# Designing a Minibinder Against the Toxin Tse2

The target was the toxin Tse2 from *Pseudomonas aeruginosa*: MSYDYEKTSLTLYRAVFKANYDGDVGRYLHPDKELAEAAEVAPLLHPTFDSPNTPGVPARAPDIVAGRDGLYAPDTGGTSVFDRAGVLRRADGDFVIPDGTDIPPDLKVKQDSYNKRLQATHYTIMPAKPMYREVLMGQLDNFVRNAIRRQWEKARGL

The starting design was a minibinder of 77 residues: GLPSLEEIETAEELLAFLAELIRLVREGGMAAFGITREQLQEAKDAAERYVAENIDSDQDEEARIDEAREEIEEILQ

Predicted complex (target, then binder):
Amino acid sequence: MSYDYEKTSLTLYRAVFKANYDGDVGRYLHPDKELAEAAEVAPLLHPTFDSPNTPGVPARAPDIVAGRDGLYAPDTGGTSVFDRAGVLRRADGDFVIPDGTDIPPDLKVKQDSYNKRLQATHYTIMPAKPMYREVLMGQLDNFVRNAIRRQWEKARGL
Amino acid sequence: GLPSLEEIETAEELLAFLAELIRLVREGGMAAFGITREQLQEAKDAAERYVAENIDSDQDEEARIDEAREEIEEILQ
Repeated sequence: MSYDYEKTSLTLYRAVFKANYDGDVGRYLHPDKELAEAAEVAPLLHPTFDSPNTPGVPARAPDIVAGRDGLYAPDTGGTSVFDRAGVLRRADGDFVIPDGTDIPPDLKVKQDSYNKRLQATHYTIMPAKPMYREVLMGQLDNFVRNAIRRQWEKARGL
Repeated sequence: GLPSLEEIETAEELLAFLAELIRLVREGGMAAFGITREQLQEAKDAAERYVAENIDSDQDEEARIDEAREEIEEILQ
């Protein structure tokens, strides 16, 4: 073992709205062994790259914006997670990133602000260095795989 | 003052509107700024519609808008 990955120092939660995905992502709320071994995972940690617009509803900014060179860099946005489950009460549940989950080396998890009414701290998963969208998406999928594997490790006492 | 709800085009604008509305009521009171219970109810309804749509993207902004909705609900009680 010549390299140790940085690991999450706490459990983080990503709200899941099933209607936003084309598959049955409900299984990610309670991952099983089959999911832990899957080569492909749902894009649960992808930020929005384009503004989602619903007529009559205020438009949202993208979660992350590329620079003029087409690269997504640190501190330009990212994927929201919280240190408490159930922050978004309308969600179908939360995908869990347990403490001790390997953080892909090209990603970082930044602590942002504490919200007193929500009793939760917001964190942003973001690029650790400039990268193209497809690379970022792949690294975020790796993070999902790592989180599922860590959930299985914790369930077995490892 | 405050823009009308119909003038709001982005979620950032909605959050700023809700935050300013709540600030004015808490610091100066409704009468001082001509804020009616109907306006508060409309603002609450707008926040509720926003969080009820296909929600994705920046979950911190959504959480803050939902928090503002709850705060307005408290004011109206």

The site on Tse2 consisted largely of loops, including those carrying Ala59, Arg60 and Asp63, Leu88 through Arg90, and Arg117 and Leu118. Strands supplied Arg14, Ala15, Ser80, Phe82 and His122, among others, and a helix supplied Ala19 and Asn20.

All structures and binding outcomes here were computed predictions, with no assay behind them. Each mutant was made by substituting binder residues in the running best, initially the starting design, which could not be placed reliably on Tse2.

## The third helix and its neighboring loops

The first mutant changed methionine 30 to glutamate and aspartate 58 to asparagine, both in loops, and aspartate 60 to methionine in the third helix. Without a reliable starting complex, the old residues had no assignable contacts. In this binder, the substitutions left predicted binding about the same. The position on Tse2 remained uncertain, and the starting design was kept.

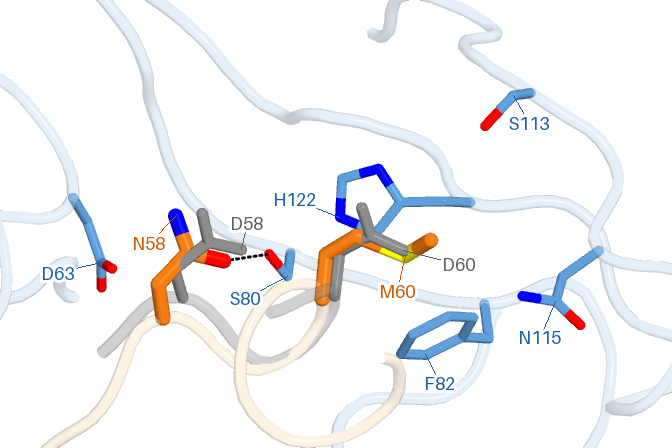
Aspartate 60 to methionine and aspartate 58 to asparagine near target Asp63, Ser80, Phe82 and His122, with old side chains gray, new ones orange and target residues blue. The close-ups each come from a single predicted structure, whose polar contacts are dashed; the text goes by what most predictions agree on, which may be fewer bonds.

The next mutant changed serine 57 to leucine in the loop before the third helix, and glutamine 59 to glutamate within that helix. Benchmarked against the running best, it ranked equally poorly for predicted binding. No dependable complex emerged, and both substitutions were dropped.

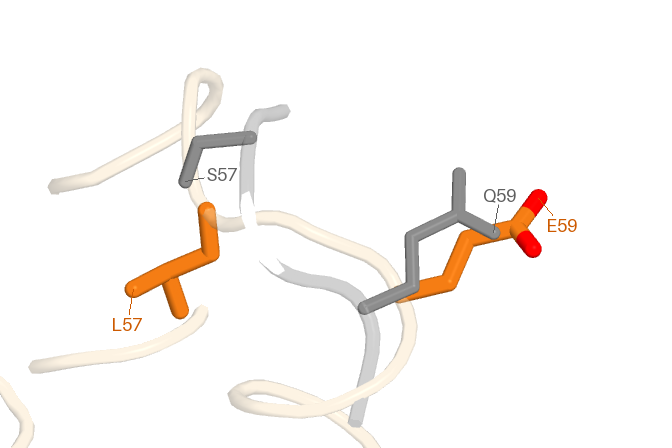
Glutamine 59 to glutamate and serine 57 to leucine, with the old binder overlaid on the new pose.

Aspartate 60 to leucine was then paired with glutamate 74 to arginine, replacing two acids of the third helix that had no known partners. The modelled effect was to leave binding as poor as before. The more positive helix found no clear placement and was set aside.

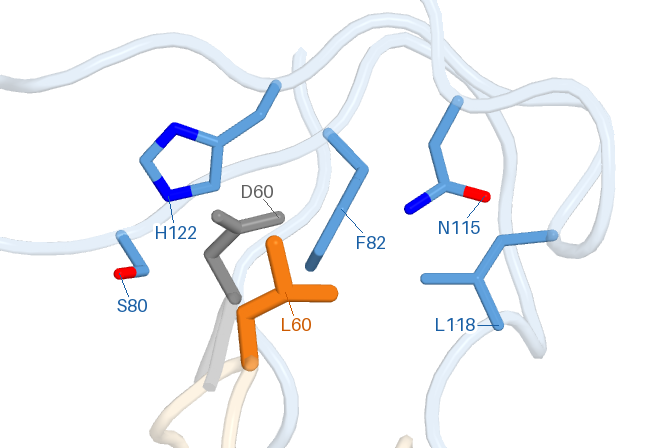
Aspartate 60 to leucine near target Phe82, Leu118 and His122.

Another mutant combined two loop substitutions, threonine 10 to glycine and aspartate 58 to tyrosine, with alanine 63 to aspartate in the third helix. Its binding was expected to be just as poor as the running best's. The interface stayed unresolved, and nothing was retained.

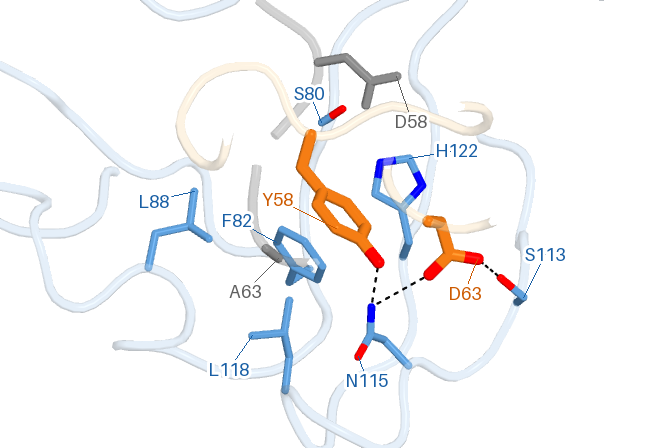
Aspartate 58 to tyrosine and alanine 63 to aspartate near target Ser80, Phe82, Leu88 and His122.

Glutamate 67 to aspartate came next, together with glutamate 74 to arginine, both in the third helix. Taking on this pair brought no predicted change in the poor binding. There were again no trustworthy contacts to interpret, and the starting design remained the running best.

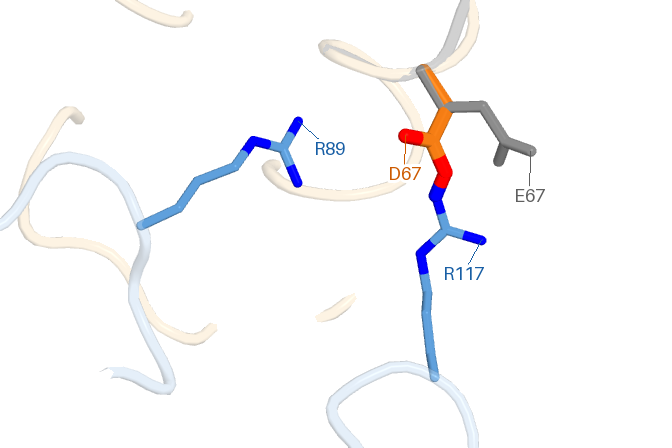
Glutamate 67 to aspartate near target Arg89 and Arg117, with the old binder overlaid on the new pose.

The following mutant changed aspartate 58 to asparagine in the loop, and glutamate 62 to leucine and aspartate 66 to glutamate in the third helix. None of the old residues had a defined partner. Against Tse2, this entry was a large predicted improvement, and it became the running best.

Binder Asn58 hydrogen-bonded to target Asp63, partly through the backbone, and binder Leu62 grazed target Leu88. Binder Glu66 formed salt bridges with target Arg89 and Arg90. Glutamate reaches one methylene group farther than aspartate, which may have brought the charge within range. No substitution was tested alone, although Asn58 had already failed to help in different company.

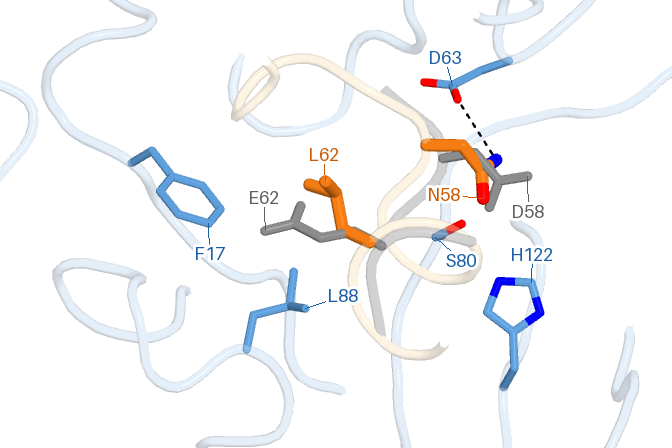
Aspartate 58 to asparagine and glutamate 62 to leucine near target Asp63, Ser80 and Leu88.

Leucine 62 to serine and glutamate 66 to tryptophan then replaced the residues facing target Leu88 and the Arg89 and Arg90 pair, respectively. In this binder, they sharply reduced predicted binding and were discarded. The complex became uncertain again. Tryptophan cannot form salt bridges and serine offers little nonpolar surface, so either loss could have contributed.

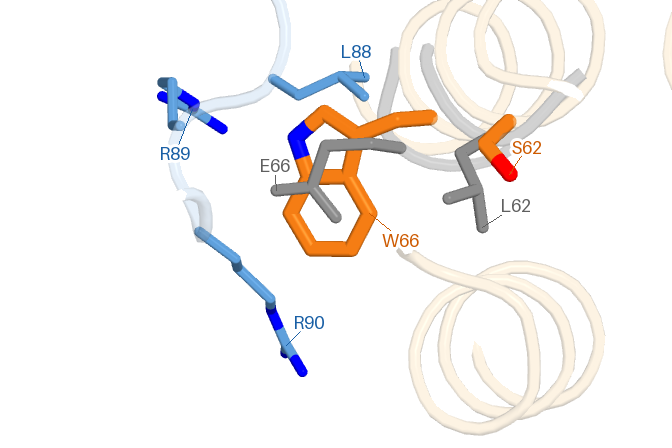
Glutamate 66 to tryptophan and leucine 62 to serine near target Leu88, Arg89 and Arg90.

## Contacts around target Arg60 and Arg117

Serine 57 to glycine was combined with glutamate 67 to aspartate. Binder Ser57 had rested against target Arg60, while binder Glu67 had hydrogen-bonded to target Asn115 and lain against target Arg117. Compared with the running best, the mutant ranked higher for predicted binding, and both substitutions were carried forward.

Binder Gly57 only brushed target Arg60 and Asp63, whereas binder Asp67 stayed against target Arg117 and gained a salt bridge to it. Elsewhere, binder Asn58 lost its backbone hydrogen bond to target Asp63, and binder Arg69 no longer sat near the like charge of target Arg89. Better charge pairing plausibly helped, though glycine's flexibility might also have mattered.

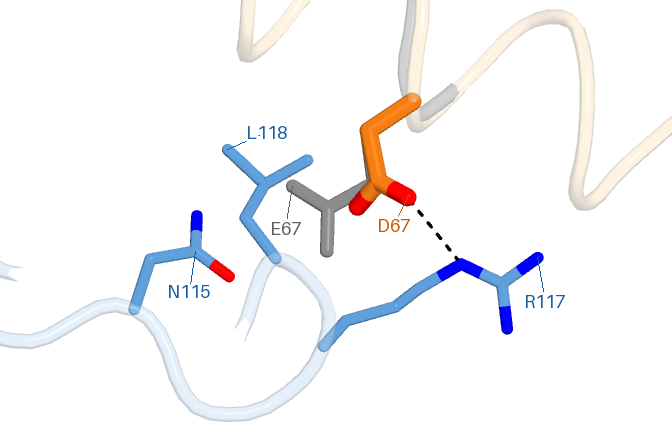
Glutamate 67 to aspartate near target Asn115, Arg117 and Leu118.

The next mutant changed two loop residues, glutamate 9 to phenylalanine and asparagine 58 to lysine. Binder Glu9 had shared a backbone hydrogen bond with target Ala59, and binder Asn58 had bonded to target Asp63. The computed effect was to weaken binding greatly, and neither was kept. No reliable placement survived. Both substitutions made the binder more positive, perhaps a liability at an arginine-rich site, but their effects could not be separated.

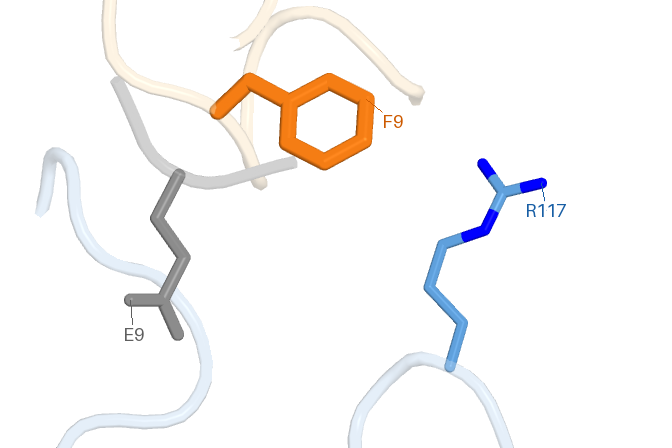
Glutamate 9 to phenylalanine with target Arg117, the old binder overlaid on the new pose.

Threonine 10 to serine accompanied glutamate 71 to leucine. Binder Thr10 had skimmed target Pro58 and Ala59, and binder Glu71, in the third helix, had leaned on target Arg117. Binding was expected to be roughly on par with that of the running best, which stayed in place. Both new residues kept the old contacts, and binder Ala63 settled against target Leu88. These positions appeared to tolerate some variation.

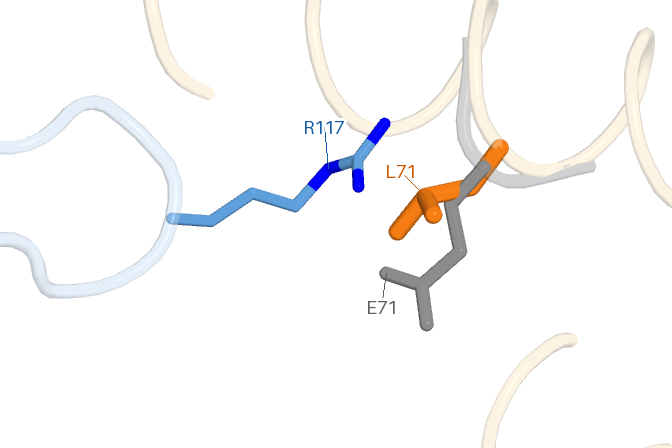
Glutamate 71 to leucine beside target Arg117.

Asparagine 54 to tyrosine, in a loop, was joined by aspartate 67 to glutamate and glutamate 70 to tyrosine in the third helix. Binder Asn54 had touched and hydrogen-bonded to target Arg60, while binder Asp67 and Glu70 had formed salt bridges with target Arg117 and Arg89, respectively. Taking on all three gave essentially no change in predicted binding, so they were not retained.

Binder Tyr54 lay against target Pro52, Val57 and Arg60. Binder Tyr70 rested on target Arg89, whose salt bridge passed to binder Glu67. Binder Arg49 and Glu53 gained hydrogen bonds to target Gly56 and Thr54, respectively, but other contacts disappeared, including that of binder Glu71 with target Arg117. Gains and losses probably offset each other.

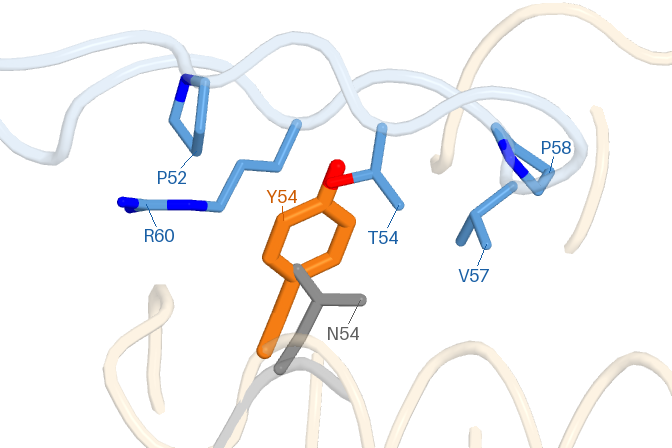
Asparagine 54 to tyrosine near target Pro52, Val57 and Arg60.

## The start of the third helix and the flanking loops

A further mutant changed threonine 10 to aspartate, glutamate 48 to arginine and glutamine 59 to glutamate. Binder Thr10 had lightly touched target Pro58 and Ala59, and binder Glu48, in the second helix, had formed a salt bridge with target Arg90. Binder Gln59 had nestled against target Arg14, Ala15 and Leu88, hydrogen-bonding to the arginine and the alanine's backbone.

In this binder, the substitutions greatly reduced predicted binding and were rejected. The complex lost its definition. Binder Arg48 might have repelled target Arg90, and glutamate lacks the amide with which glutamine can donate a hydrogen bond to a backbone carbonyl.

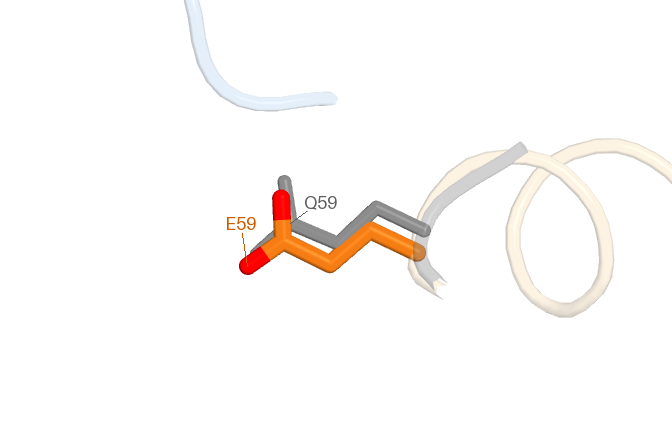
Glutamine 59 to glutamate, with the old binder overlaid on the new pose.

Threonine 10 to aspartate and glutamine 59 to glutamate were also tried with glutamate 74 to arginine. Binder Glu74 had formed a salt bridge with target Arg117. Benchmarked against the running best, this mutant ranked far lower for predicted binding and was dropped. It could not be positioned with confidence. The substitutions shared with the previous mutant might explain both results, but each mutant also reversed a charge facing a target arginine.

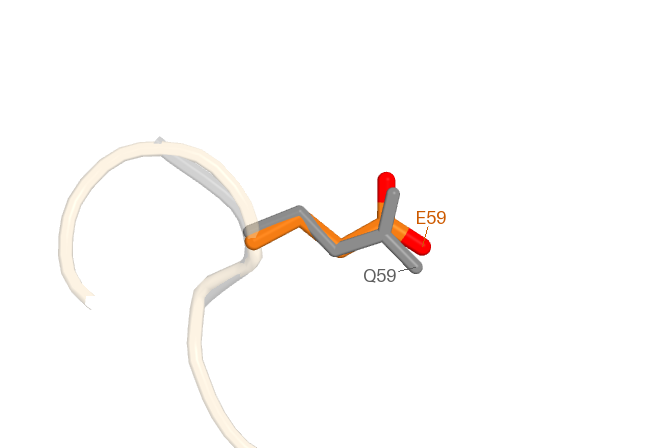
Glutamine 59 to glutamate, with the old binder superimposed on this mutant's pose.

Glutamine 59 to aspartate was next paired with aspartate 60 to proline. Binder Gln59 had engaged target Arg14, Ala15 and Leu88, and binder Asp60 had rested on target His122. The modelled effect was to weaken binding severely, and the running best stood. No credible interface remained. Aspartate also lacks glutamine's amide, while proline could have distorted the start of the helix.

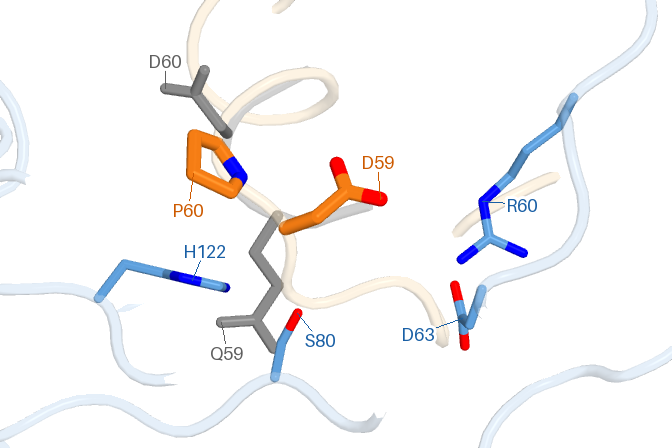
Glutamine 59 to aspartate and aspartate 60 to proline near target Arg60, Asp63, Ser80 and His122, with the old binder overlaid on the new pose.

Three loop substitutions followed: glutamate 9 to methionine, threonine 10 to phenylalanine and isoleucine 55 to tyrosine. Binder Glu9 and Thr10 had contacted the target's Ala59 loop, while binder Ile55 had lain against target Phe17 and Asn20, with a backbone hydrogen bond to the latter. Binding was expected to be weaker than the running best's, and the mutant was set aside.

The backbone bonds persisted, binder Phe10 pressed against target Ala59, and binder Tyr55 additionally reached target Ala19. Binder Arg49 bonded to the backbone of target Pro55 and Gly56, and binder Leu62 sat more snugly on target Leu88. These added contacts did not explain the decline.

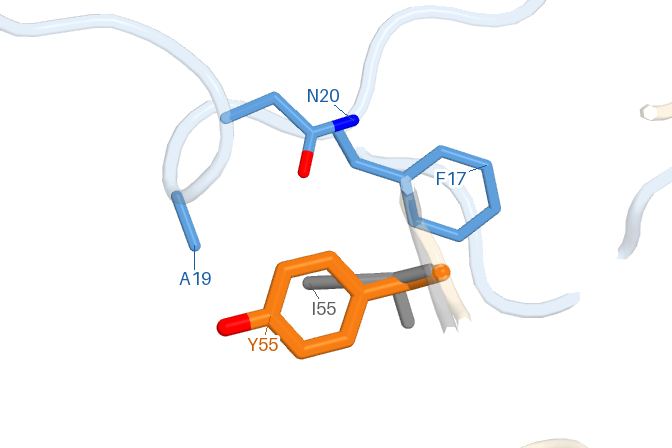
Isoleucine 55 to tyrosine near target Phe17, Ala19 and Asn20.

Asparagine 58 to aspartate was combined with aspartate 60 to asparagine. Binder Asn58 had hydrogen-bonded to target Asp63, and binder Asp60 had touched target His122. Taking on this exchange improved predicted binding, and the mutant became the running best.

Binder Asp58 made a backbone hydrogen bond to target Asp63, despite their like charges, and also bonded to target Ser80. Binder Asn60 lay against both Phe82 and His122 of the target, while binder Gln59 lost its hydrogen bond to target Arg14. A neutral amide may have suited the aromatic patch, with the acid better placed beside a hydroxyl group, but neither effect was isolated.

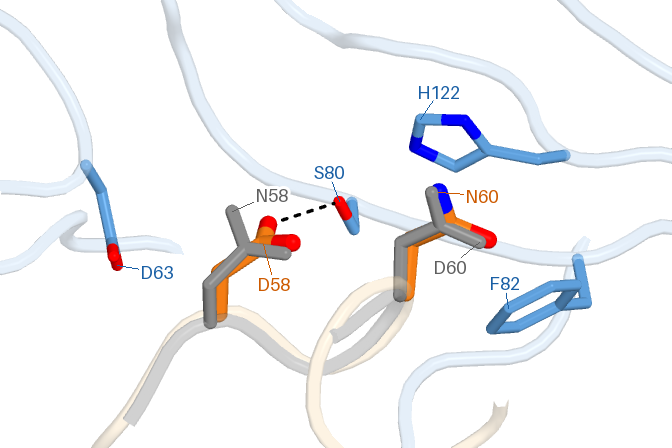
Aspartate 60 to asparagine and asparagine 58 to aspartate near target Asp63, Ser80, Phe82 and His122.

## The whole interface

That mutant was the best design overall: GLPSLEEIETAEELLAFLAELIRLVREGGMAAFGITREQLQEAKDAAERYVAENIDGDQNELARIEDAREEIEEILQ

It carried serine 57 to glycine, aspartate 60 to asparagine, glutamate 62 to leucine, aspartate 66 to glutamate and glutamate 67 to aspartate, with position 58 restored to aspartate. Its predicted binding was far better than the starting design's, and its interface was confidently modelled.

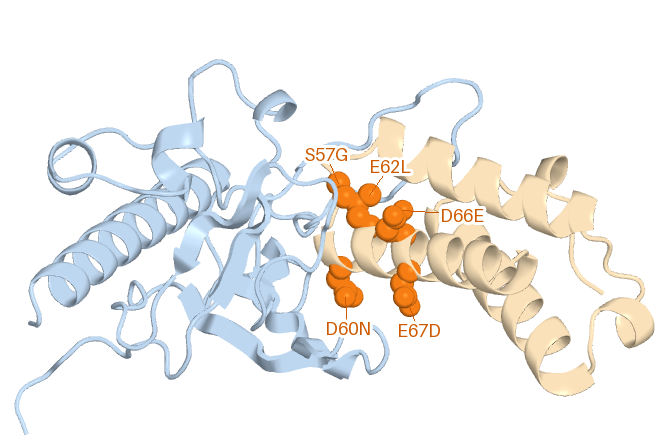
The final complex, with Tse2 pale blue, the binder pale orange and side chains that differed from the start shown as orange spheres.

The predictions favored an acidic face directed at the target's arginines. Binder Glu48 and Glu66 paired with target Arg90, binder Glu70 with target Arg89, binder Asp56 with target Arg60, and binder Asp67, Glu71 and Glu74 with target Arg117. Not every acid was essential, since mutants bearing Tyr70 or Leu71 held about level.

Around the start of the binder's third helix, the favored combination was glycine at 57, a hydrogen-bonding aspartate at 58, neutral amides at 59 and 60, and leucine at 62. The predictions argued against acids at binder position 59, proline at 60, lysine at 58, arginine at 48 or 74, tryptophan at 66 and added bulk at 9, 10 and 55, although each warning rested on substitutions made in combination.